Target, the thiamine biosynthesis protein ThiS from Alphaproteobacteria: MKITVNGTETEVQGDTLAAALDELGYGEAKVATAVNEAFVPATARDRALSPGDRVEIVAPRQGG

Starting design, a 93-residue minibinder: GYSLDVRRNRVTVSHDGRVLLTAVLHVDRGLTLDVRPAPDVRVKIVGNIIFFRRRDDSPRVVAVELELDADGYIVGATVVDVDGNVLSRRDLQ

In silico complex, binder last:
């Protein structure tokens, strides 16, 4: 399905936030997430995604 | 720990007495947030959620979520970590 990740259209095979994060390489990372401008804690990432969902991923540190 | 100063149009987030960011809400332009982080703080604004991290407090991402009333004014704020643990919460006085 097509979703938006950090403003970029992205194709994912998984249909949950957790599956999409694993697919995108964030499975082991302590990232913060939101879907459609709603905060999603790490413990609630089994939620379903729908095509067109807007996912924001905020990583702990990248380049300082 | 984290502390909050909550006003109808402004929230200040502090940690151990140090201001990390001030967020000003502009209702007259469709609920625009103007976030002024401290020099060592990086932010990302997603709707009424402000994700932030300190450059030298590696590698912690934290969020402050603003609660708005139907008119778009701030009625509360909550600081949460990535796991959803509430680190600080304050309602408008």
């Amino acid at each position: 399905m097509k979703i938006t990740v950090n403003g970029t259209e992205t194709e994912v095979q998984g249909d949950t936030l957790a599956a999409a994060l694993d697919e995108l390489g964030y499975g082991e990372a302590k990232v913060a997430t939101a879907v459609n401008e709603a905060f999603v804690p790490a413990t609630a990432r089994d939620r379903a995604l729908s095509p067109g969902d807007r996912v924001e991923i905020v990583a702990p540190r990248q380049g300082g | 720990g984290y502390s909050l100063d909550v006003r109808r149009n402004r929230v200040t987030v502090s940690h151990d007495g140090r201001v990390l960011l001030t967020a000003v809400l502009h209702v007259d332009r469709g609920l625009t947030l103007d976030v002024r982080p401290a020099p060592d703080v990086r932010v990302k604004i997603v709707g009424n959620i402000i994700f932030f991290r300190r450059r030298d407090d590696s590698p912690r991402v934290v969020a402050v979520e603003l609660e708005l009333d139907a008119d778009g004014y701030i009625v509360g704020a909550t600081v949460v970590d990535v796991d959803g643990n509430v680190l600080s919460r304050r309602d408008l006085q």

The site on ThiS comprised a hydrophobic patch (A32, A34, A38, F39 and V58) and a rim that included N6, K30, E37, E56, P60 and R61. The binder faced it with four strands and their adjoining loops. All structures and outcomes were computed, and none was measured. Below, residues belong to the binder unless assigned to the target, and each design was derived from the incumbent, the best design up to that point.

In design 1, D81M was predicted to decrease affinity sharply. The loop residue D81 had only grazed target F39, yet the methionine variant could not be placed reliably on the target. So slight a contact did not explain the loss; the aspartate may have supported the loop in which its neighbor V82 formed a backbone hydrogen bond with target A42.

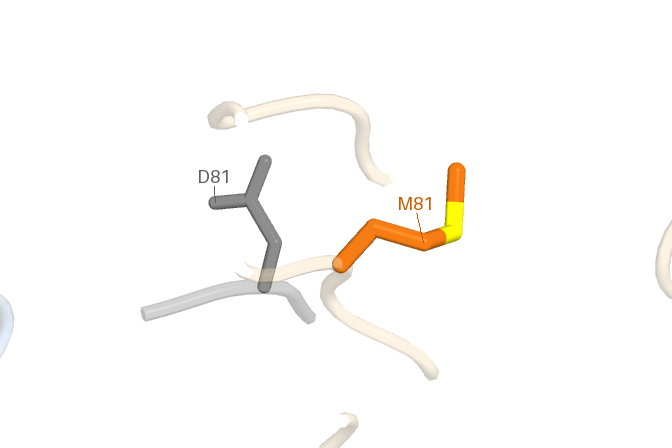
D81M overlaid on the incumbent's pose, with the old side chain gray and the new one orange; target residues, blue in the close-ups, were too distant to draw. Only one of the repeated predictions is pictured each time, with dashes for its possible hydrogen bonds; the text goes by what most predictions agree on, which may be fewer bonds.

In design 2, R42H left predicted binding about where it was. Neither side chain made a steady target contact from this strand 5 position. The packing of P59 on target P60 was lost at no evident cost, and the starting design was retained.

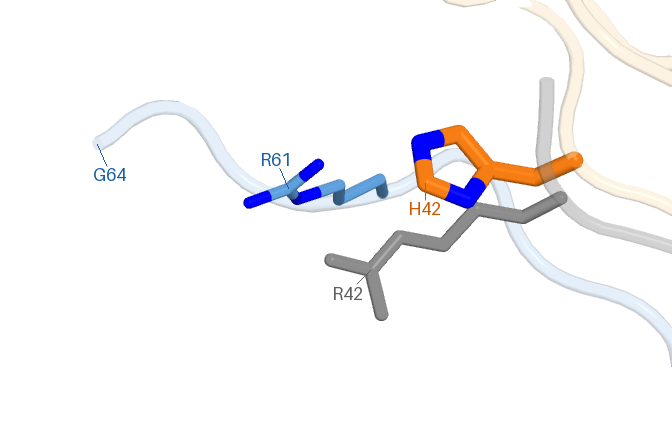
R42H, with target R61 and G64.

Design 3, carrying R42L, K44L and V46N on strand 5, was expected to bind far less strongly. K44 had formed a hydrogen bond with target N6 and a salt bridge with target E56, while V46 had rested against target E37 and E56. The variant had no dependable binding mode. Leucine could supply neither polar interaction, a plausible cause, although the three substitutions were not separated.

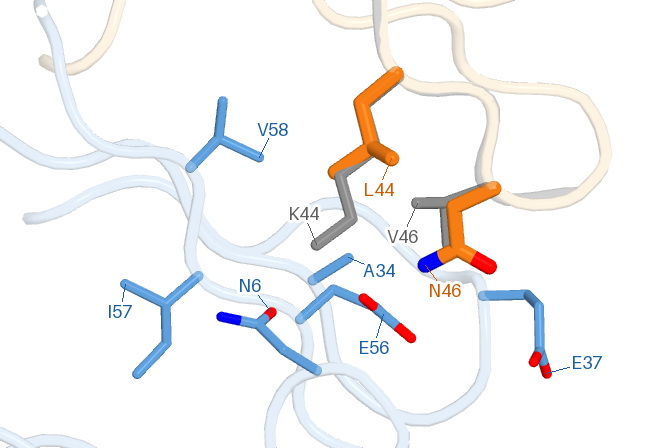
K44L and V46N overlaid on the incumbent's pose, with target N6, E37 and E56.

Versus the incumbent, design 4, with D81L, was predicted to be much the weaker binder. Its placement was uncertain, as with methionine. The nearness of target F39 apparently did not make this loop position suitable for a hydrophobic side chain.

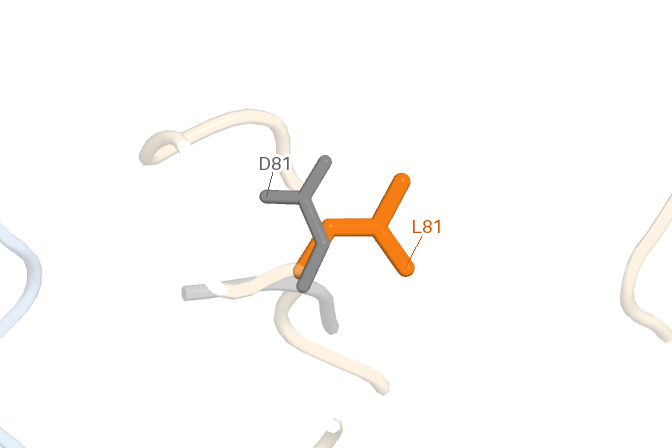
D81L, with no target residue close enough to draw.

In design 5, I49H, P59Y and R60W together weakened predicted binding. I49, on strand 6, had lain against target A38 and F39, and the loop residue P59 against target P60; R60 had no steady partner. The variant yielded no trustworthy complex. A polar ring on the hydrophobic patch or two bulky aromatics in the loop could have been responsible.

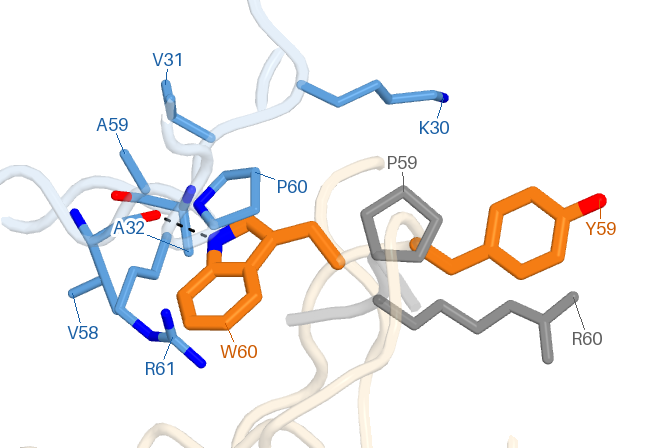
R60W and P59Y, with target K30, V58, P60 and R61.

In design 6, F51R seemed to hurt modelled binding severely. From strand 6, F51 had contacted target A32, A34, F39 and V58, and with arginine no convincing pose emerged. Burying a charge among these nonpolar residues was probably costly, as was losing the ring that covered them.

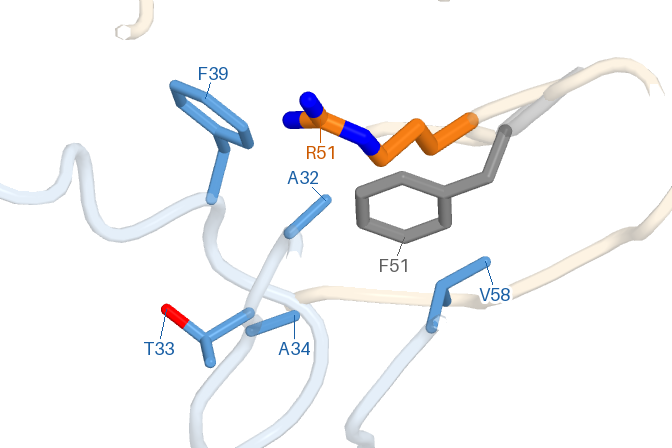
F51R overlaid on the incumbent's pose, with target A32, A34, F39 and V58.

In design 7, D81V greatly decreased predicted affinity. The light contact with target F39 again gave way to an unresolved binding mode. Valine is close to aspartate in size, so the lost carboxylate seemed a likelier explanation than bulk alone.

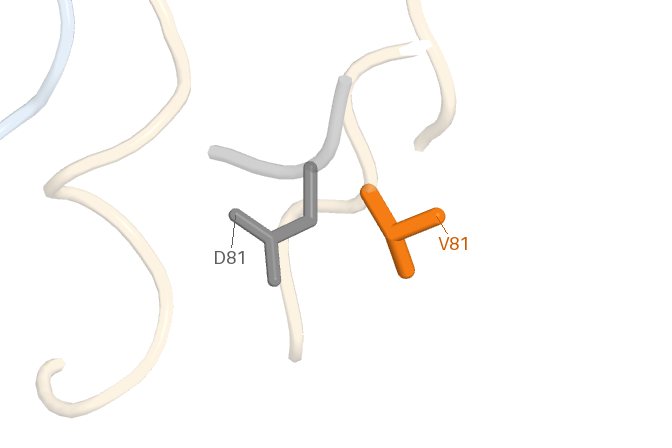
D81V overlaid on the incumbent's pose, with no target residue in range.

With R53K, D81E and G84N in design 8, computed binding fell steeply. R53, on strand 6, had leaned on target P60 and hydrogen-bonded to its backbone, and the loop residue G84 had skimmed target F39 and P41. No reliable placement was found. Preserving the charges at 53 and 81 was insufficient in this combination; altered side-chain geometry or the loss of glycine's flexibility might have contributed.

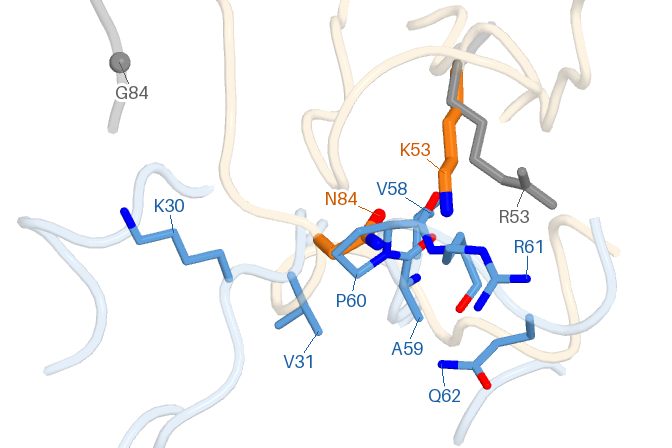
R53K and G84N overlaid on the incumbent's pose, with target K30, V31 and V58 through Q62.

Design 9, carrying F51V, R53G and D81N, was expected to bind much less strongly. It shrank the side chain covering the hydrophobic patch, removed the one bonded to target P60 and neutralized position 81. The resulting complex was uncertain, and the loss could not be assigned to one substitution.

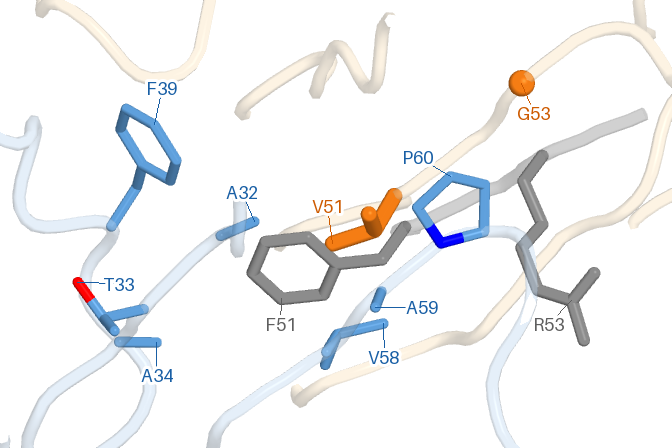
F51V and R53G, with target A32, A34, F39, V58 and P60.

Versus the incumbent, design 10, with S58P, was predicted to be the stronger binder. Neither residue touched the target steadily, so direct contacts at this position did not explain the gain. Proline restricts the backbone and may have held this loop in a shape suited to binding. S58P was carried forward.

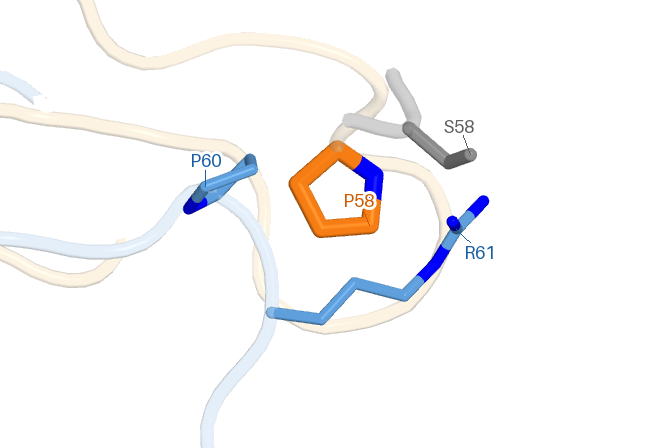
S58P, with target P60 and R61.

In design 11, I49L weakened predicted binding. Leucine met the same target residues as isoleucine, A38 and F39, so the partners alone offered no explanation. The β-branched isoleucine may have suited the strand better or fitted this surface more closely, and it was kept.

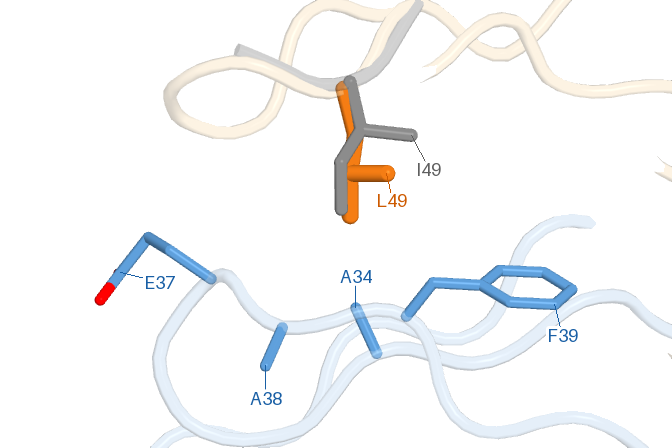
I49L, with target A34, E37, A38 and F39.

In design 12, G47K seemed to help modelled binding. The loop glycine had scarcely reached target E37, whereas lysine lay against it. Added contact surface and a positive charge near the carboxylate were plausible reasons, although no salt bridge was seen. This design, with S58P and G47K, became the incumbent.

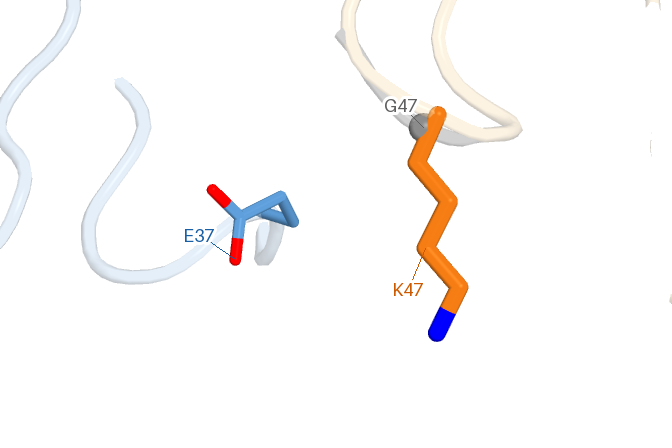
G47K, with target E37.

In design 13, E67Q did not appreciably alter predicted affinity. This strand 7 position had no lasting target contact before or after, consistent with its charge mattering little. The incumbent was unchanged.

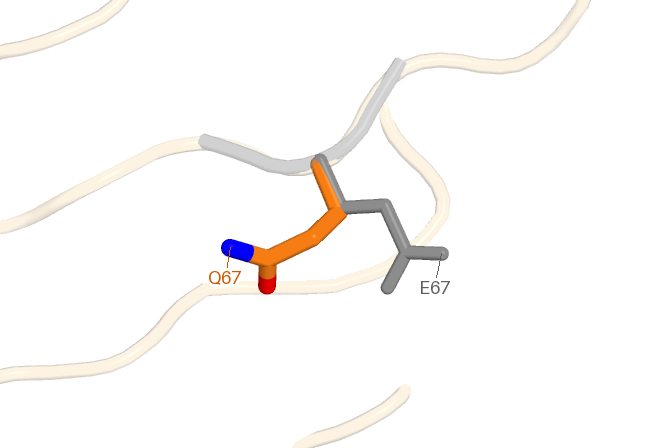
E67Q, with no target residue near enough to show.

With F51L, R53K and D83G in design 14, computed binding dropped markedly. The substitutions removed the ring on the hydrophobic patch, the arginine bonded to target P60 and a loop aspartate that had formed a salt bridge with target K30. The variant could not be positioned with confidence, and the share of each change was unresolved.

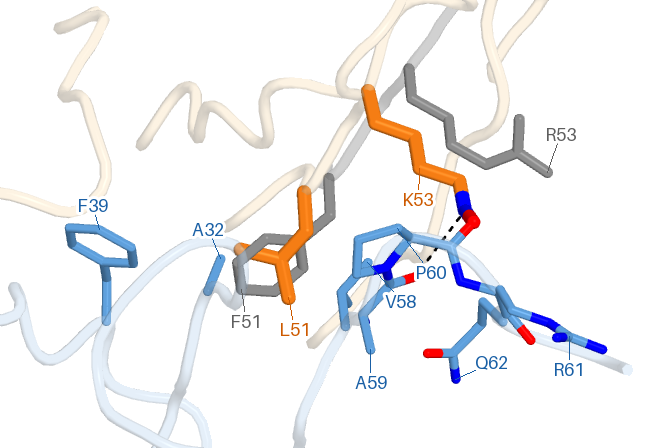
F51L and R53K, with target A32, F39, V58 and P60.

Design 15, carrying F51L, R53L and V61I, was expected to bind far less strongly. L51 touched target T33 in place of A34, and L53 stayed against target P60 without the hydrogen bond. Loop position 61 kept target A32 but exchanged target V58, A59 and P60 for K30 and V31. Also lost were the contacts of K44 with target N6, P59 with target R61 and V82 with target V31, suggesting a shift across the interface.

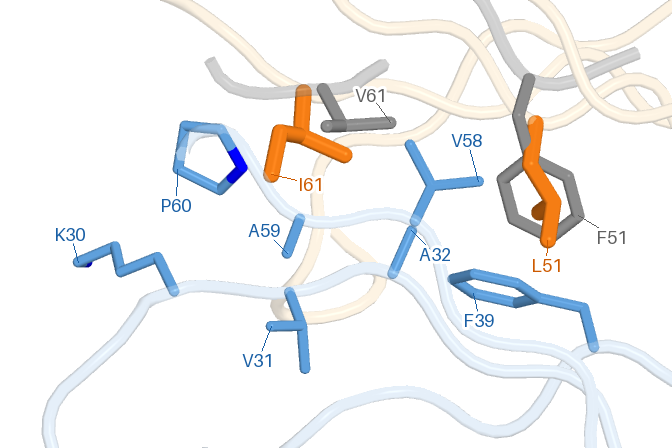
F51L and V61I, with target K30, V31, A32, F39 and V58.

Versus the incumbent, design 16, with D83E, was predicted to be about as good a binder. The salt bridge with target K30 gave way to a backbone hydrogen bond with target T43, suggesting that this ion pair was replaceable. D83 was retained.

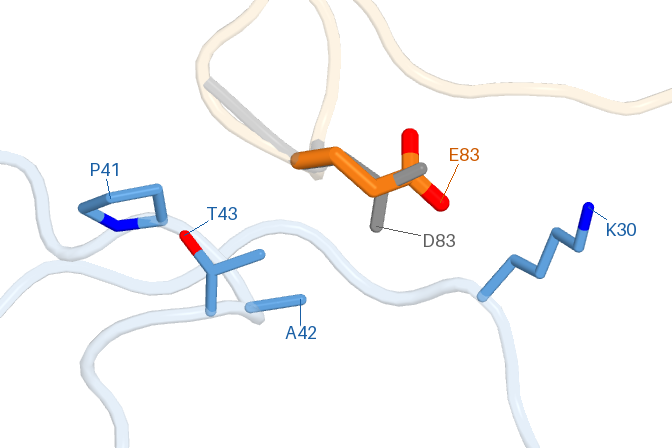
D83E, with target K30, P41, A42 and T43.

In design 17, F51L alone seemed to hurt modelled binding greatly. Leucine still reached target F39 and V58 but not A32 or A34, and P59 lost contact with target R61. Hydrophobicity was apparently insufficient without the breadth of the ring. This substitution could have accounted for much of the loss in designs 14 and 15, without showing that their other changes were harmless.

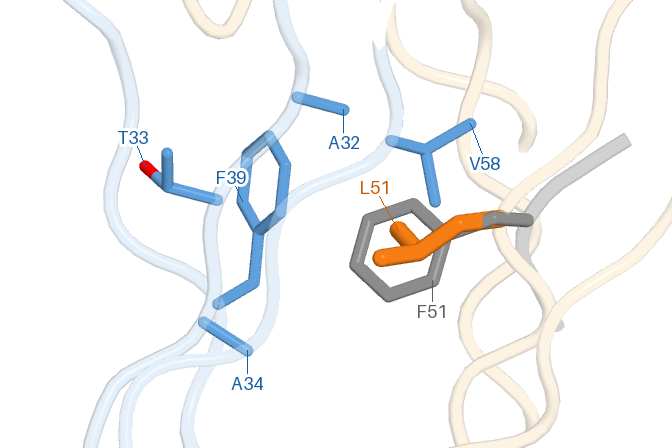
F51L, with target A32, A34, F39 and V58.

In design 18, R53V, P59E and E67Q together increased predicted affinity. V53 only brushed target P60, but E59 kept the contact with target R61 and added a salt bridge to it. R42, previously without a steady partner, formed hydrogen bonds with the backbone of target A59 and P60, perhaps using space vacated by R53. Q67 made no steady contact and had been neutral alone, so the gain probably arose from one or both of the other substitutions. All three were carried forward.

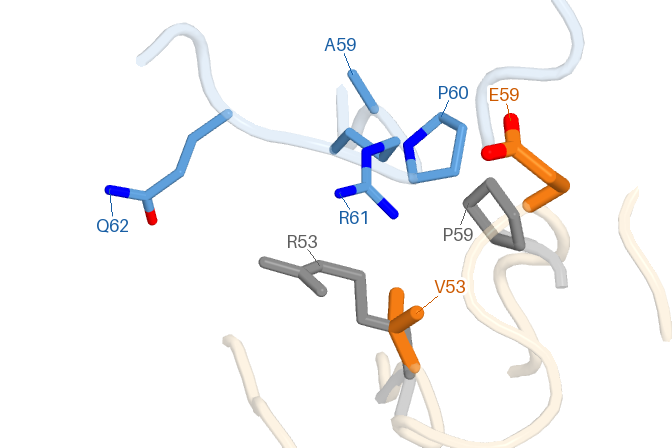
R53V and P59E, with target A59, P60, R61 and Q62.

Design 18 was the best overall. It differed from the start by G47K, R53V, S58P, P59E and E67Q and was predicted to bind far more strongly.

Final sequence: GYSLDVRRNRVTVSHDGRVLLTAVLHVDRGLTLDVRPAPDVRVKIVKNIIFFVRRDDPERVVAVELQLDADGYIVGATVVDVDGNVLSRRDLQ

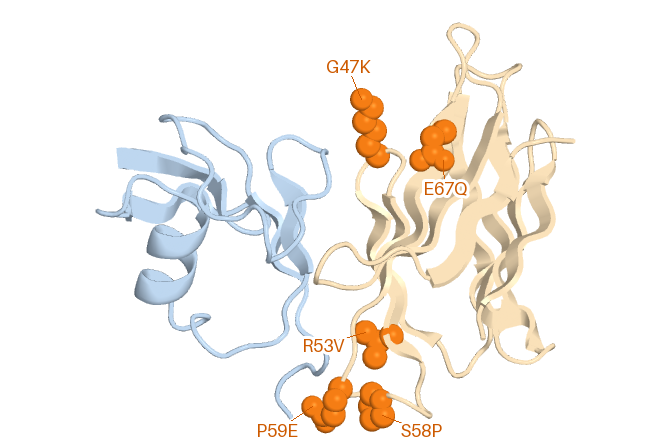
The final complex, with the target pale blue, the binder pale orange and the side chains that differed from the start as orange spheres.

Against ThiS, the predictions favored a closely fitted hydrophobic center: phenylalanine at 51 spanning target A32, A34, F39 and V58, and isoleucine at 49 against target A38 and F39. The small nonpolar residues V61, A63, V80 and V82 completed this surface. At the rim, the favored design offered complementary charges, with K44 facing target E56, K47 facing target E37 and E59 facing target R61. It also had proline at 58, and valine at 53 alongside an R42 that bonded to the target backbone.

The predictions disfavored leucine or arginine at 51, leucine at 49 and hydrophobic replacements for D81, despite its minimal target contact. Changes to K44, V46, V61 and G84 were unfavorable in combinations, which left their individual importance uncertain. Conservative substitutions at 67 and 83 were tolerated.